Target, an LppP/LprE family lipoprotein from Tsukamurella: MGGSVDCTLNWVALGIHGTVSSPRQVLLFDHRKFAGTPTKKANAYTSVVGSSGPGQITVRFKWLAPSDPNAAPSGRADVRFQLMPQSPPRPLDPIPAPVAD

Starting antibody Fv, with heavy (H:) and light (L:) chains each numbered sequentially: VH: EVQLLESGGGLEQPGGSLRLSCVVSGFTISENYMNWVRQAPGKGLEWVAIISYDPDDKYHADSVKGRFTISRDDSKNTLFLQMNNLRAEDTAVYYCTTVQTSRDGEPTKFWGQGTLVTVSS VL: DIVMTQSPLSLPVSPGEPASISCRSTQSAQFGDLNVLDWYLQKPGQSPQLLIYLASDRASGVPDRFSGSGSGTYFTLKISRVEAEDFGVYYCVQPTEYFSTFGQGTKLEIK

Folding the sequences together gives this model.
Amino acid sequence: MGGSVDCTLNWVALGIHGTVSSPRQVLLFDHRKFAGTPTKKANAYTSVVGSSGPGQITVRFKWLAPSDPNAAPSGRADVRFQLMPQSPPRPLDPIPAPVAD
Amino acid sequence: EVQLLESGGGLEQPGGSLRLSCVVSGFTISENYMNWVRQAPGKGLEWVAIISYDPDDKYHADSVKGRFTISRDDSKNTLFLQMNNLRAEDTAVYYCTTVQTSRDGEPTKFWGQGTLVTVSS
Amino acid sequence: DIVMTQSPLSLPVSPGEPASISCRSTQSAQFGDLNVLDWYLQKPGQSPQLLIYLASDRASGVPDRFSGSGSGTYFTLKISRVEAEDFGVYYCVQPTEYFSTFGQGTKLEIK
Repeated sequence: MGGSVDCTLNWVALGIHGTVSSPRQVLLFDHRKFAGTPTKKANAYTSVVGSSGPGQITVRFKWLAPSDPNAAPSGRADVRFQLMPQSPPRPLDPIPAPVAD
Repeated sequence: EVQLLESGGGLEQPGGSLRLSCVVSGFTISENYMNWVRQAPGKGLEWVAIISYDPDDKYHADSVKGRFTISRDDSKNTLFLQMNNLRAEDTAVYYCTTVQTSRDGEPTKFWGQGTLVTVSS
Repeated sequence: DIVMTQSPLSLPVSPGEPASISCRSTQSAQFGDLNVLDWYLQKPGQSPQLLIYLASDRASGVPDRFSGSGSGTYFTLKISRVEAEDFGVYYCVQPTEYFSTFGQGTKLEIK
């Protein structure tokens, strides 16, 4: 778990433990109040990799390209999420099609 | 298509009570923040109450705190405003409204057509 | 408490002329680089309708004669050429985590 540099957008990562390809989800919080998830669907290989500013976190999505082994996805994108009032955190970068809802 | 249909308005005396309903179709109210906003005759818009994804996480304007209670019934996709100890200054059209924020696009902000509450002796 | 102040409160205008409305808040509307400030139009007898969100983005179906600008605590809505359907009351709105605050409204009316 962790948070943005100003501790306003916080997160908890959830997954079915034991496998690298298991679905994962990141729960997002405005301080301690649940604010939603980066995508509605859970995606394998999802992690939080940092914060680029107040109320922002960067979520790293990965996905399998053709011929990738499950342990080595070659698809990768970093998407920043901005804390918003009265809504789930808003993506500031495009969410890639393989992990989009 | 999205509809927000308010009902339950009417004429009441000071000190009386009314319960407003907003029946929603076209989206799920428990996945959105829901608001009540009112407009006194000839006046501007005034926020009244908000309820978040968690139905126990709700807030009311100071002018109505302790008298009005926002709530919802997720099984009926219906928002409520319980209005107790009514005063003449509560006379207004009451709107239910929401922001259906797209995770990857334009927020969609829906408003009902309103229900009139008149408080007079 | 947040106070939103619109100016002017009444704006008489002839069709074809430009119009400009300002909105000032006592609290910054910034969330990172985003400015969470909306503009609504309420036509007579109707519910409010969204015109501008995030200070400058036009809602779907809103003509390009409407533009929003500003940041922080000061915002402007401009209409380059007022049309007959533009008359009504304009509100700026600042939503926060716990409530929403409305400006007093600006009545755009025929001169």

All structures and binding effects described here were computed, not measured.

## Variant 1

The predicted effect of H:Y33S, H:Y53E and L:F31K on binding was a large reduction against the parent, meaning the best design so far. No reliable pose emerged. Three aromatic contacts had been removed together: H:Y33 with target K33 and Q86, H:Y53 with target A35, and L:F31 with target P85.

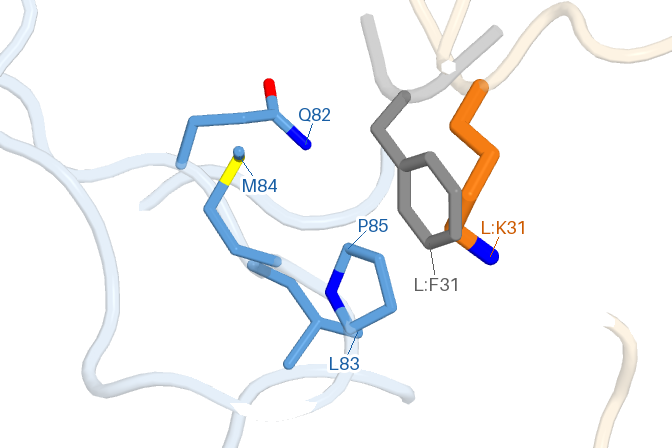
L:F31K overlaid on the parent's pose, with the old side chain gray, the new one orange and target Q82 to P85 blue. Throughout, dashed lines are the polar contacts of just the one model drawn; a bond that most other predictions lack is treated as absent in the text.

## Variant 2

With H:Y53G, H:G105I and L:L34F introduced, predicted affinity fell. L:F34 added target Q82 and R90 to the leucine's contacts, but H:G53 lost A35 and H:I105 lost the backbone hydrogen bond to R90. Those losses probably outweighed the wider packing.

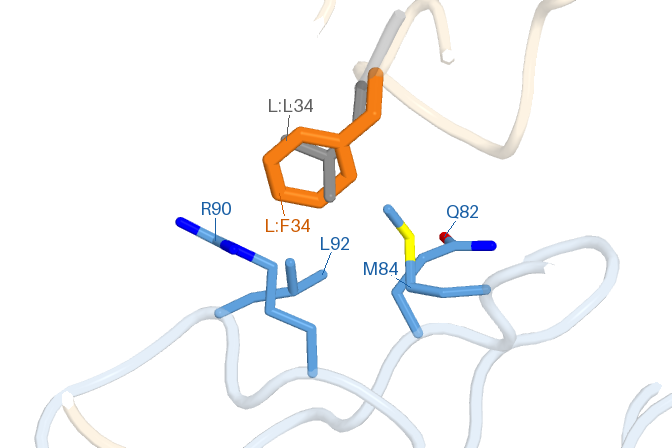
L:L34F beside target Q82, M84, R90 and L92.

## Variant 3

In the presence of H:D104I and L:P95K, modelled binding appeared diminished. L:K95 in CDR-L3 rested against target Q86, while H:I104, like the aspartate, only grazed P91. A hydrophobic side chain with little to cover may have been the cost.

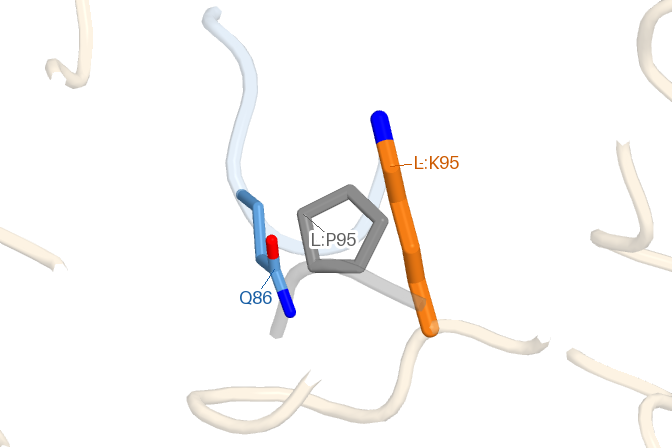
L:P95K beside target Q86.

## Variant 4

H:R103N and L:E97P were predicted to make a poorer binder. The proline removed a negative charge near target D30 and touched P85, but L:L34 lost its packing with M84. H:N103 stayed at the margin of the interface.

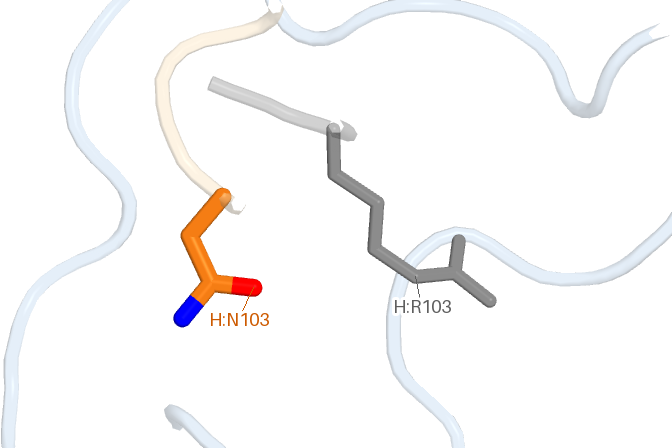
H:R103N, with the parent overlaid on the variant's pose.

## Variant 5

The computed effect of H:Y53L, H:R103D and L:L34N was an improvement, and this became the parent. H:L53 in CDR-H2 covered target F34 as well as A35, a hydrophobic patch suited to leucine. H:D103 in CDR-H3 lay against I95 and formed a backbone-to-backbone hydrogen bond with it.

H:Y33 also gained S87 and P88, and H:P107 met R90. In exchange, L:N34 gave up the packing with M84 and L92, and H:G105 lost its bond to R90. No single swap could be credited.

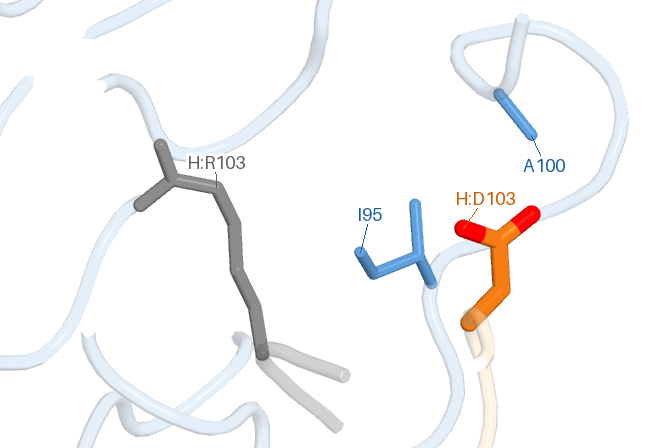
H:R103D near target I95 and A100, with the parent overlaid on the variant's pose.

## Variant 6

With L:P95K alone, predicted affinity rose, and the swap was kept. Lysine's long side chain lay against target Q86, which proline had hardly reached. H:G105 regained its bond to R90 and L:Y98 met K33, while H:P107 slipped from R90 and L:V36 from M84. The setback in variant 3 therefore probably reflected H:D104I or the different parent.

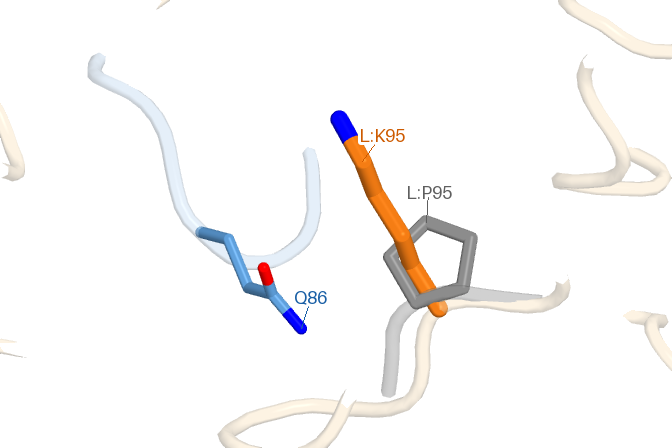
L:P95K beside target Q86.

## Variant 7

With H:Y33R and H:D104N present, modelled binding appeared greatly diminished, and the pose was uncertain. The CDR-H1 tyrosine had covered target Q86, S87 and P88, whereas H:D104 had only brushed P91 and P94. Trading the flat ring for a flexible, charged chain was the likelier cause.

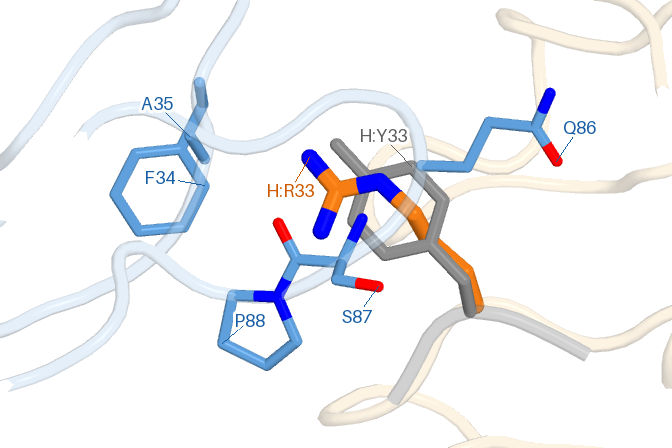
H:Y33R among target F34, A35 and Q86 to P88.

## Variant 8

H:Y59L and L:L54S were predicted to weaken the parent's binding. H:L59 could not keep the tyrosine's hydrogen bond to target K33, and the H:D57 salt bridge to K33 also went. L:S54 traded packing with M84 for a hydrogen bond to R90, and L:K95 left Q86. Relief of the charge repulsion between L:E97 and D30 apparently did not compensate.

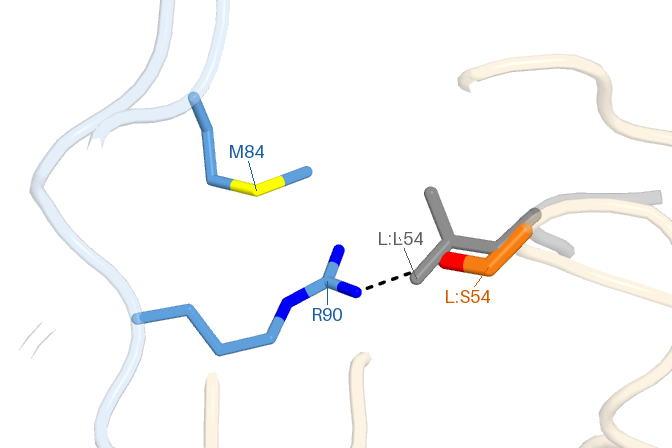
L:L54S beside target M84 and R90.

## Variant 9

The predicted effect of H:Y33A and L:T96W was a large reduction in binding. The complex could not be placed reliably. Both original residues had engaged target Q86, so alanine may have left a gap while tryptophan disturbed the backbone hydrogen bond from L:T96.

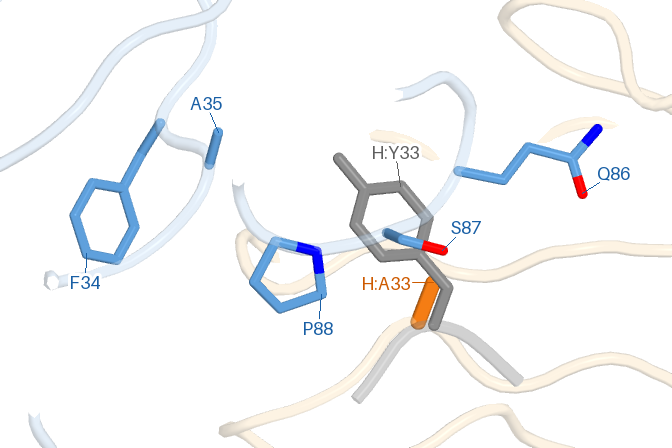
H:Y33A among target F34, A35 and Q86 to P88.

## Variant 10

With H:S102W and H:D103V introduced, computed affinity fell. The tryptophan reached target M84 and R90 and hydrogen-bonded to S87, but H:V103 lost I95 entirely. Contacts around Q86 also rearranged, with backbone bonds from L:K95 and L:E97 replacing that from L:T96. The bulky ring may have gained its contacts by displacing the loops.

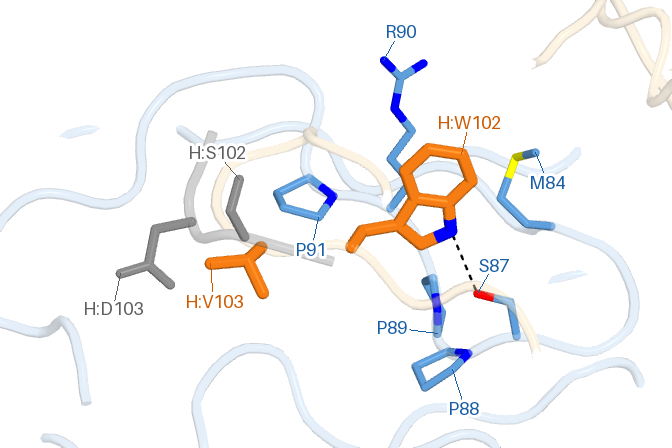
H:S102W and H:D103V near target M84 and S87 to P91, with the parent overlaid on the variant's pose.

## Variant 11

In the presence of H:Y33S and L:Y53R, modelled binding appeared sharply diminished. No dependable pose was found. The framework residue L:Y53 had scarcely touched target R90, so suspicion again fell on removing the H:Y33 ring from Q86 to P88.

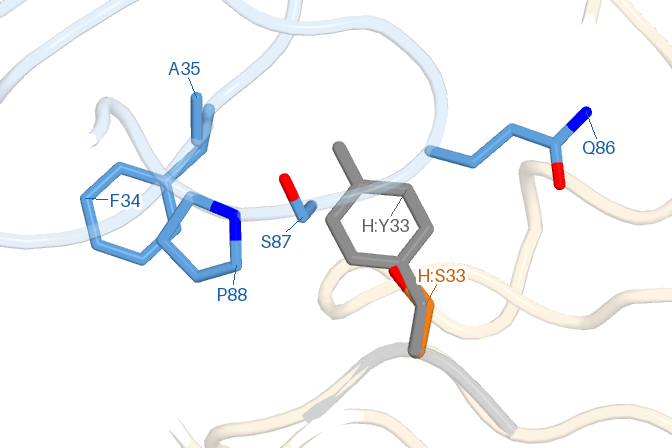
H:Y33S overlaid on the parent's pose, near target F34, A35 and Q86 to P88.

## Variant 12

H:D103Y, L:F31Y and L:S100T were predicted to give a poorer binder. H:Y103 held target I95 and added A100, L:Y31 still covered L83 to P85, and L:T100 still hydrogen-bonded to Q86. The contacts did not explain the decline.

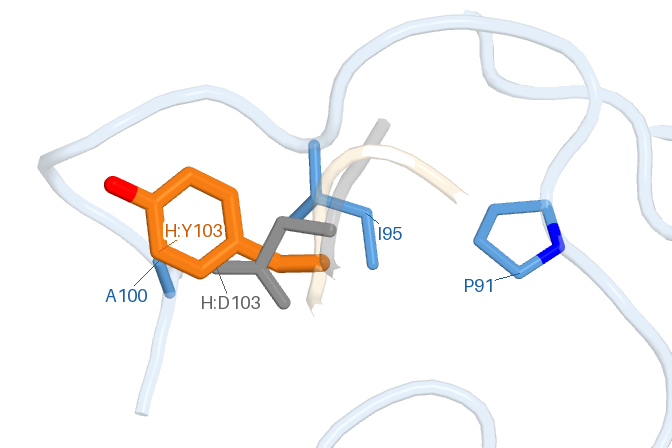
H:D103Y beside target P91, I95 and A100.

## Variant 13

The computed effect of L:S100F alone was a large reduction in binding, with no trustworthy pose. The small CDR-L3 serine had hydrogen-bonded to target Q86. Phenylalanine lacks the hydroxyl and probably crowded the space around that glutamine.

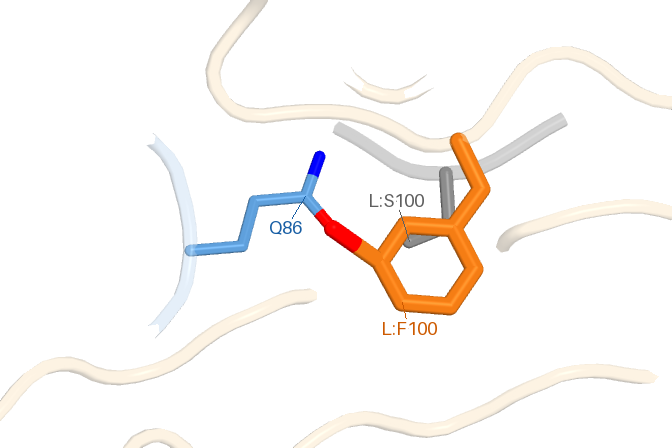
L:S100F beside target Q86.

## Variant 14

With H:D103R and L:Y98R introduced, predicted affinity rose, and both were carried forward. The first swap restored the starting arginine, which now kept the backbone pairing with target I95, added a hydrogen bond to that backbone and reached A97.

L:R98 exchanged the tyrosine's contacts with K33 for a salt bridge to D30 and a hydrogen bond to the P85 backbone. A positive charge plausibly suited a spot where D30 faced the acidic L:E97. L:L54 lost M84, and the contributions of the two swaps were not separated.

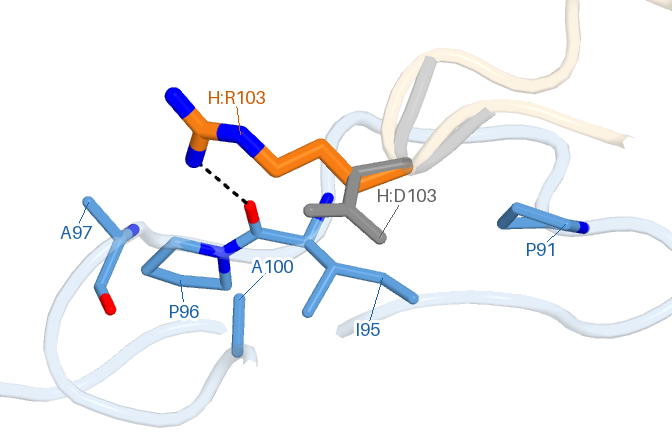
H:D103R beside target P91, I95 to A97 and A100.

## Variant 15

After the reversion H:L53Y, modelled binding appeared greatly diminished. Yet tyrosine kept target F34 and A35 and added G36 and P88, while L:L54 regained M84. The contacts gave no clear reason for the loss, although the larger ring may have fitted with strain.

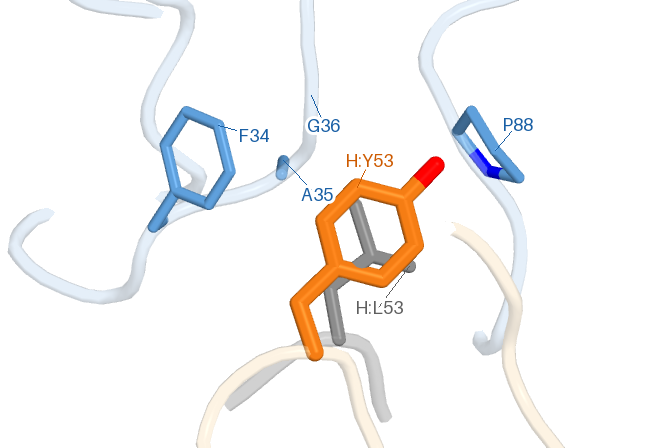
H:L53Y beside target F34, A35, G36 and P88.

## Variant 16

H:I50Y was predicted to leave a poorer binder than the parent. This CDR-H2 position still touched target Q86, while L:V36 gained M84, L:K95 gained P85 and L:E97 formed a salt bridge with K33. These gains left the result unexplained, though crowding near Q86 was a possibility.

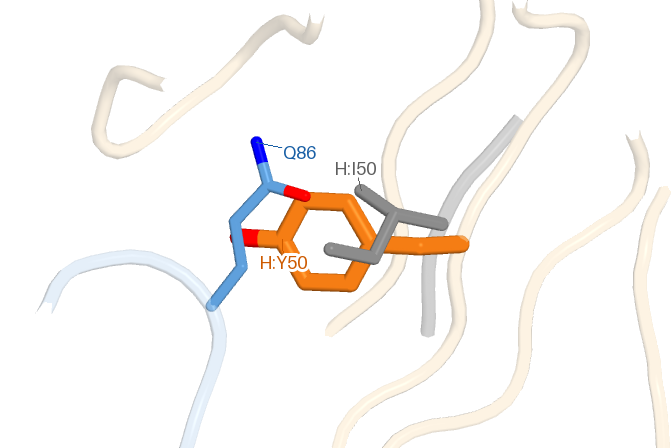
H:I50Y beside target Q86.

## Variant 17

The predicted effect of H:D57W was about neutral, and the parent was retained. Tryptophan lay against target K33 without the aspartate's salt bridge, and H:L53 picked up P88. Either packing offset the lost charge pair, or that pair had contributed little.

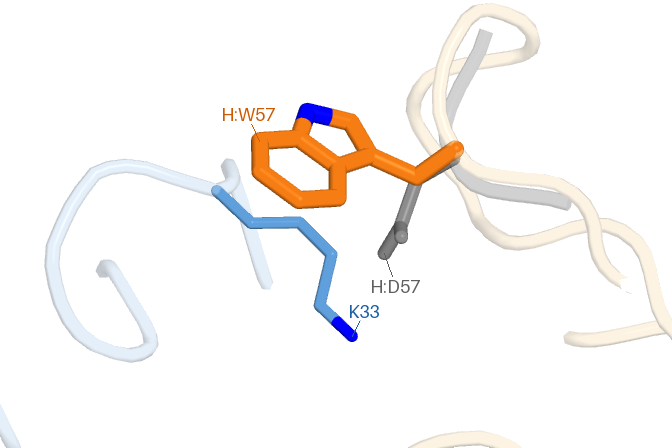
H:D57W beside target K33.

## Variant 18

With H:Y33Q and L:S100Y introduced, computed affinity fell steeply, and the pose was unresolved. Both positions had held target Q86. Losing the heavy-chain ring or replacing the small serine with an aromatic could each have been enough, judging by earlier variants.

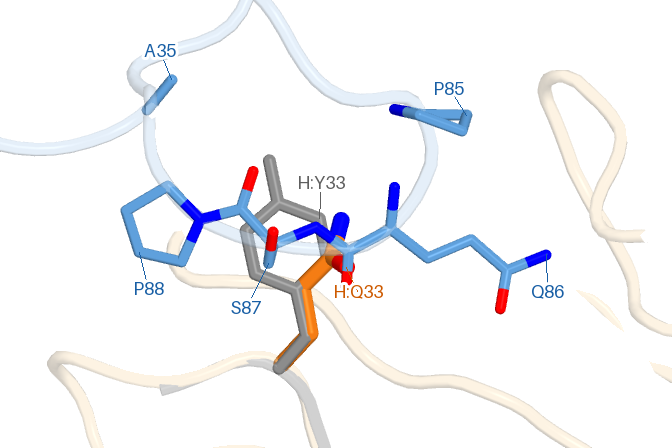
H:Y33Q overlaid on the parent's pose, near target A35 and P85 to P88.

## Final design and target preferences

Variant 14 was the best overall and was predicted to bind far better than the start, with a confidently modelled interface. Its net swaps were H:Y53L, L:L34N, L:P95K and L:Y98R.

Final sequence: VH: EVQLLESGGGLEQPGGSLRLSCVVSGFTISENYMNWVRQAPGKGLEWVAIISLDPDDKYHADSVKGRFTISRDDSKNTLFLQMNNLRAEDTAVYYCTTVQTSRDGEPTKFWGQGTLVTVSS VL: DIVMTQSPLSLPVSPGEPASISCRSTQSAQFGDNNVLDWYLQKPGQSPQLLIYLASDRASGVPDRFSGSGSGTYFTLKISRVEAEDFGVYYCVQKTERFSTFGQGTKLEIK

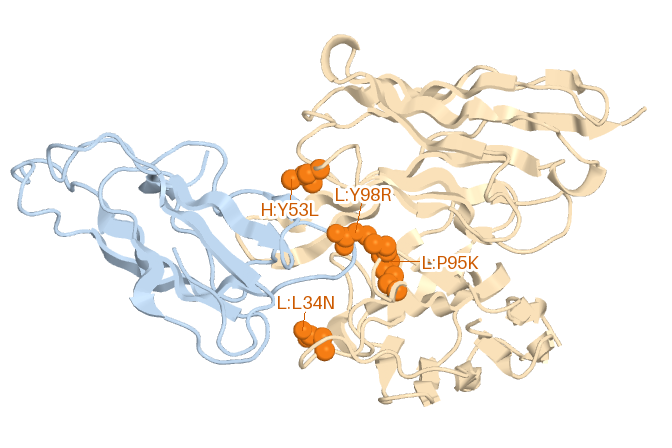
The final complex, with the target pale blue, the binder pale orange and side chains that differ from the start as orange spheres.

The predictions favored a close fit around target Q86, with packing from H:Y33, H:I50 and L:K95, backbone hydrogen bonds from L:T96 and L:F99, and a hydrogen bond from L:S100. Single swaps supported the long lysine at L:95, the small serine at L:100 and the aliphatic isoleucine at H:50. Every variant lacking H:Y33 fared far worse, although each carried other swaps too.

Around that center, they favored leucine at H:53 against target F34 and A35, and, as a pair, arginines at H:103 for the I95 backbone and at L:98 for D30. L:F31 covered L83 to P85, and the H:G105 backbone held R90, but neither was tested alone. The H:D57 salt bridge to K33 appeared replaceable by tryptophan packing.

The predictions argued against removing the H:33 ring or placing aromatic bulk at L:100, H:50 or H:53. Added contacts were a poor guide by themselves, since several larger side chains touched more of the target while predicted binding fell.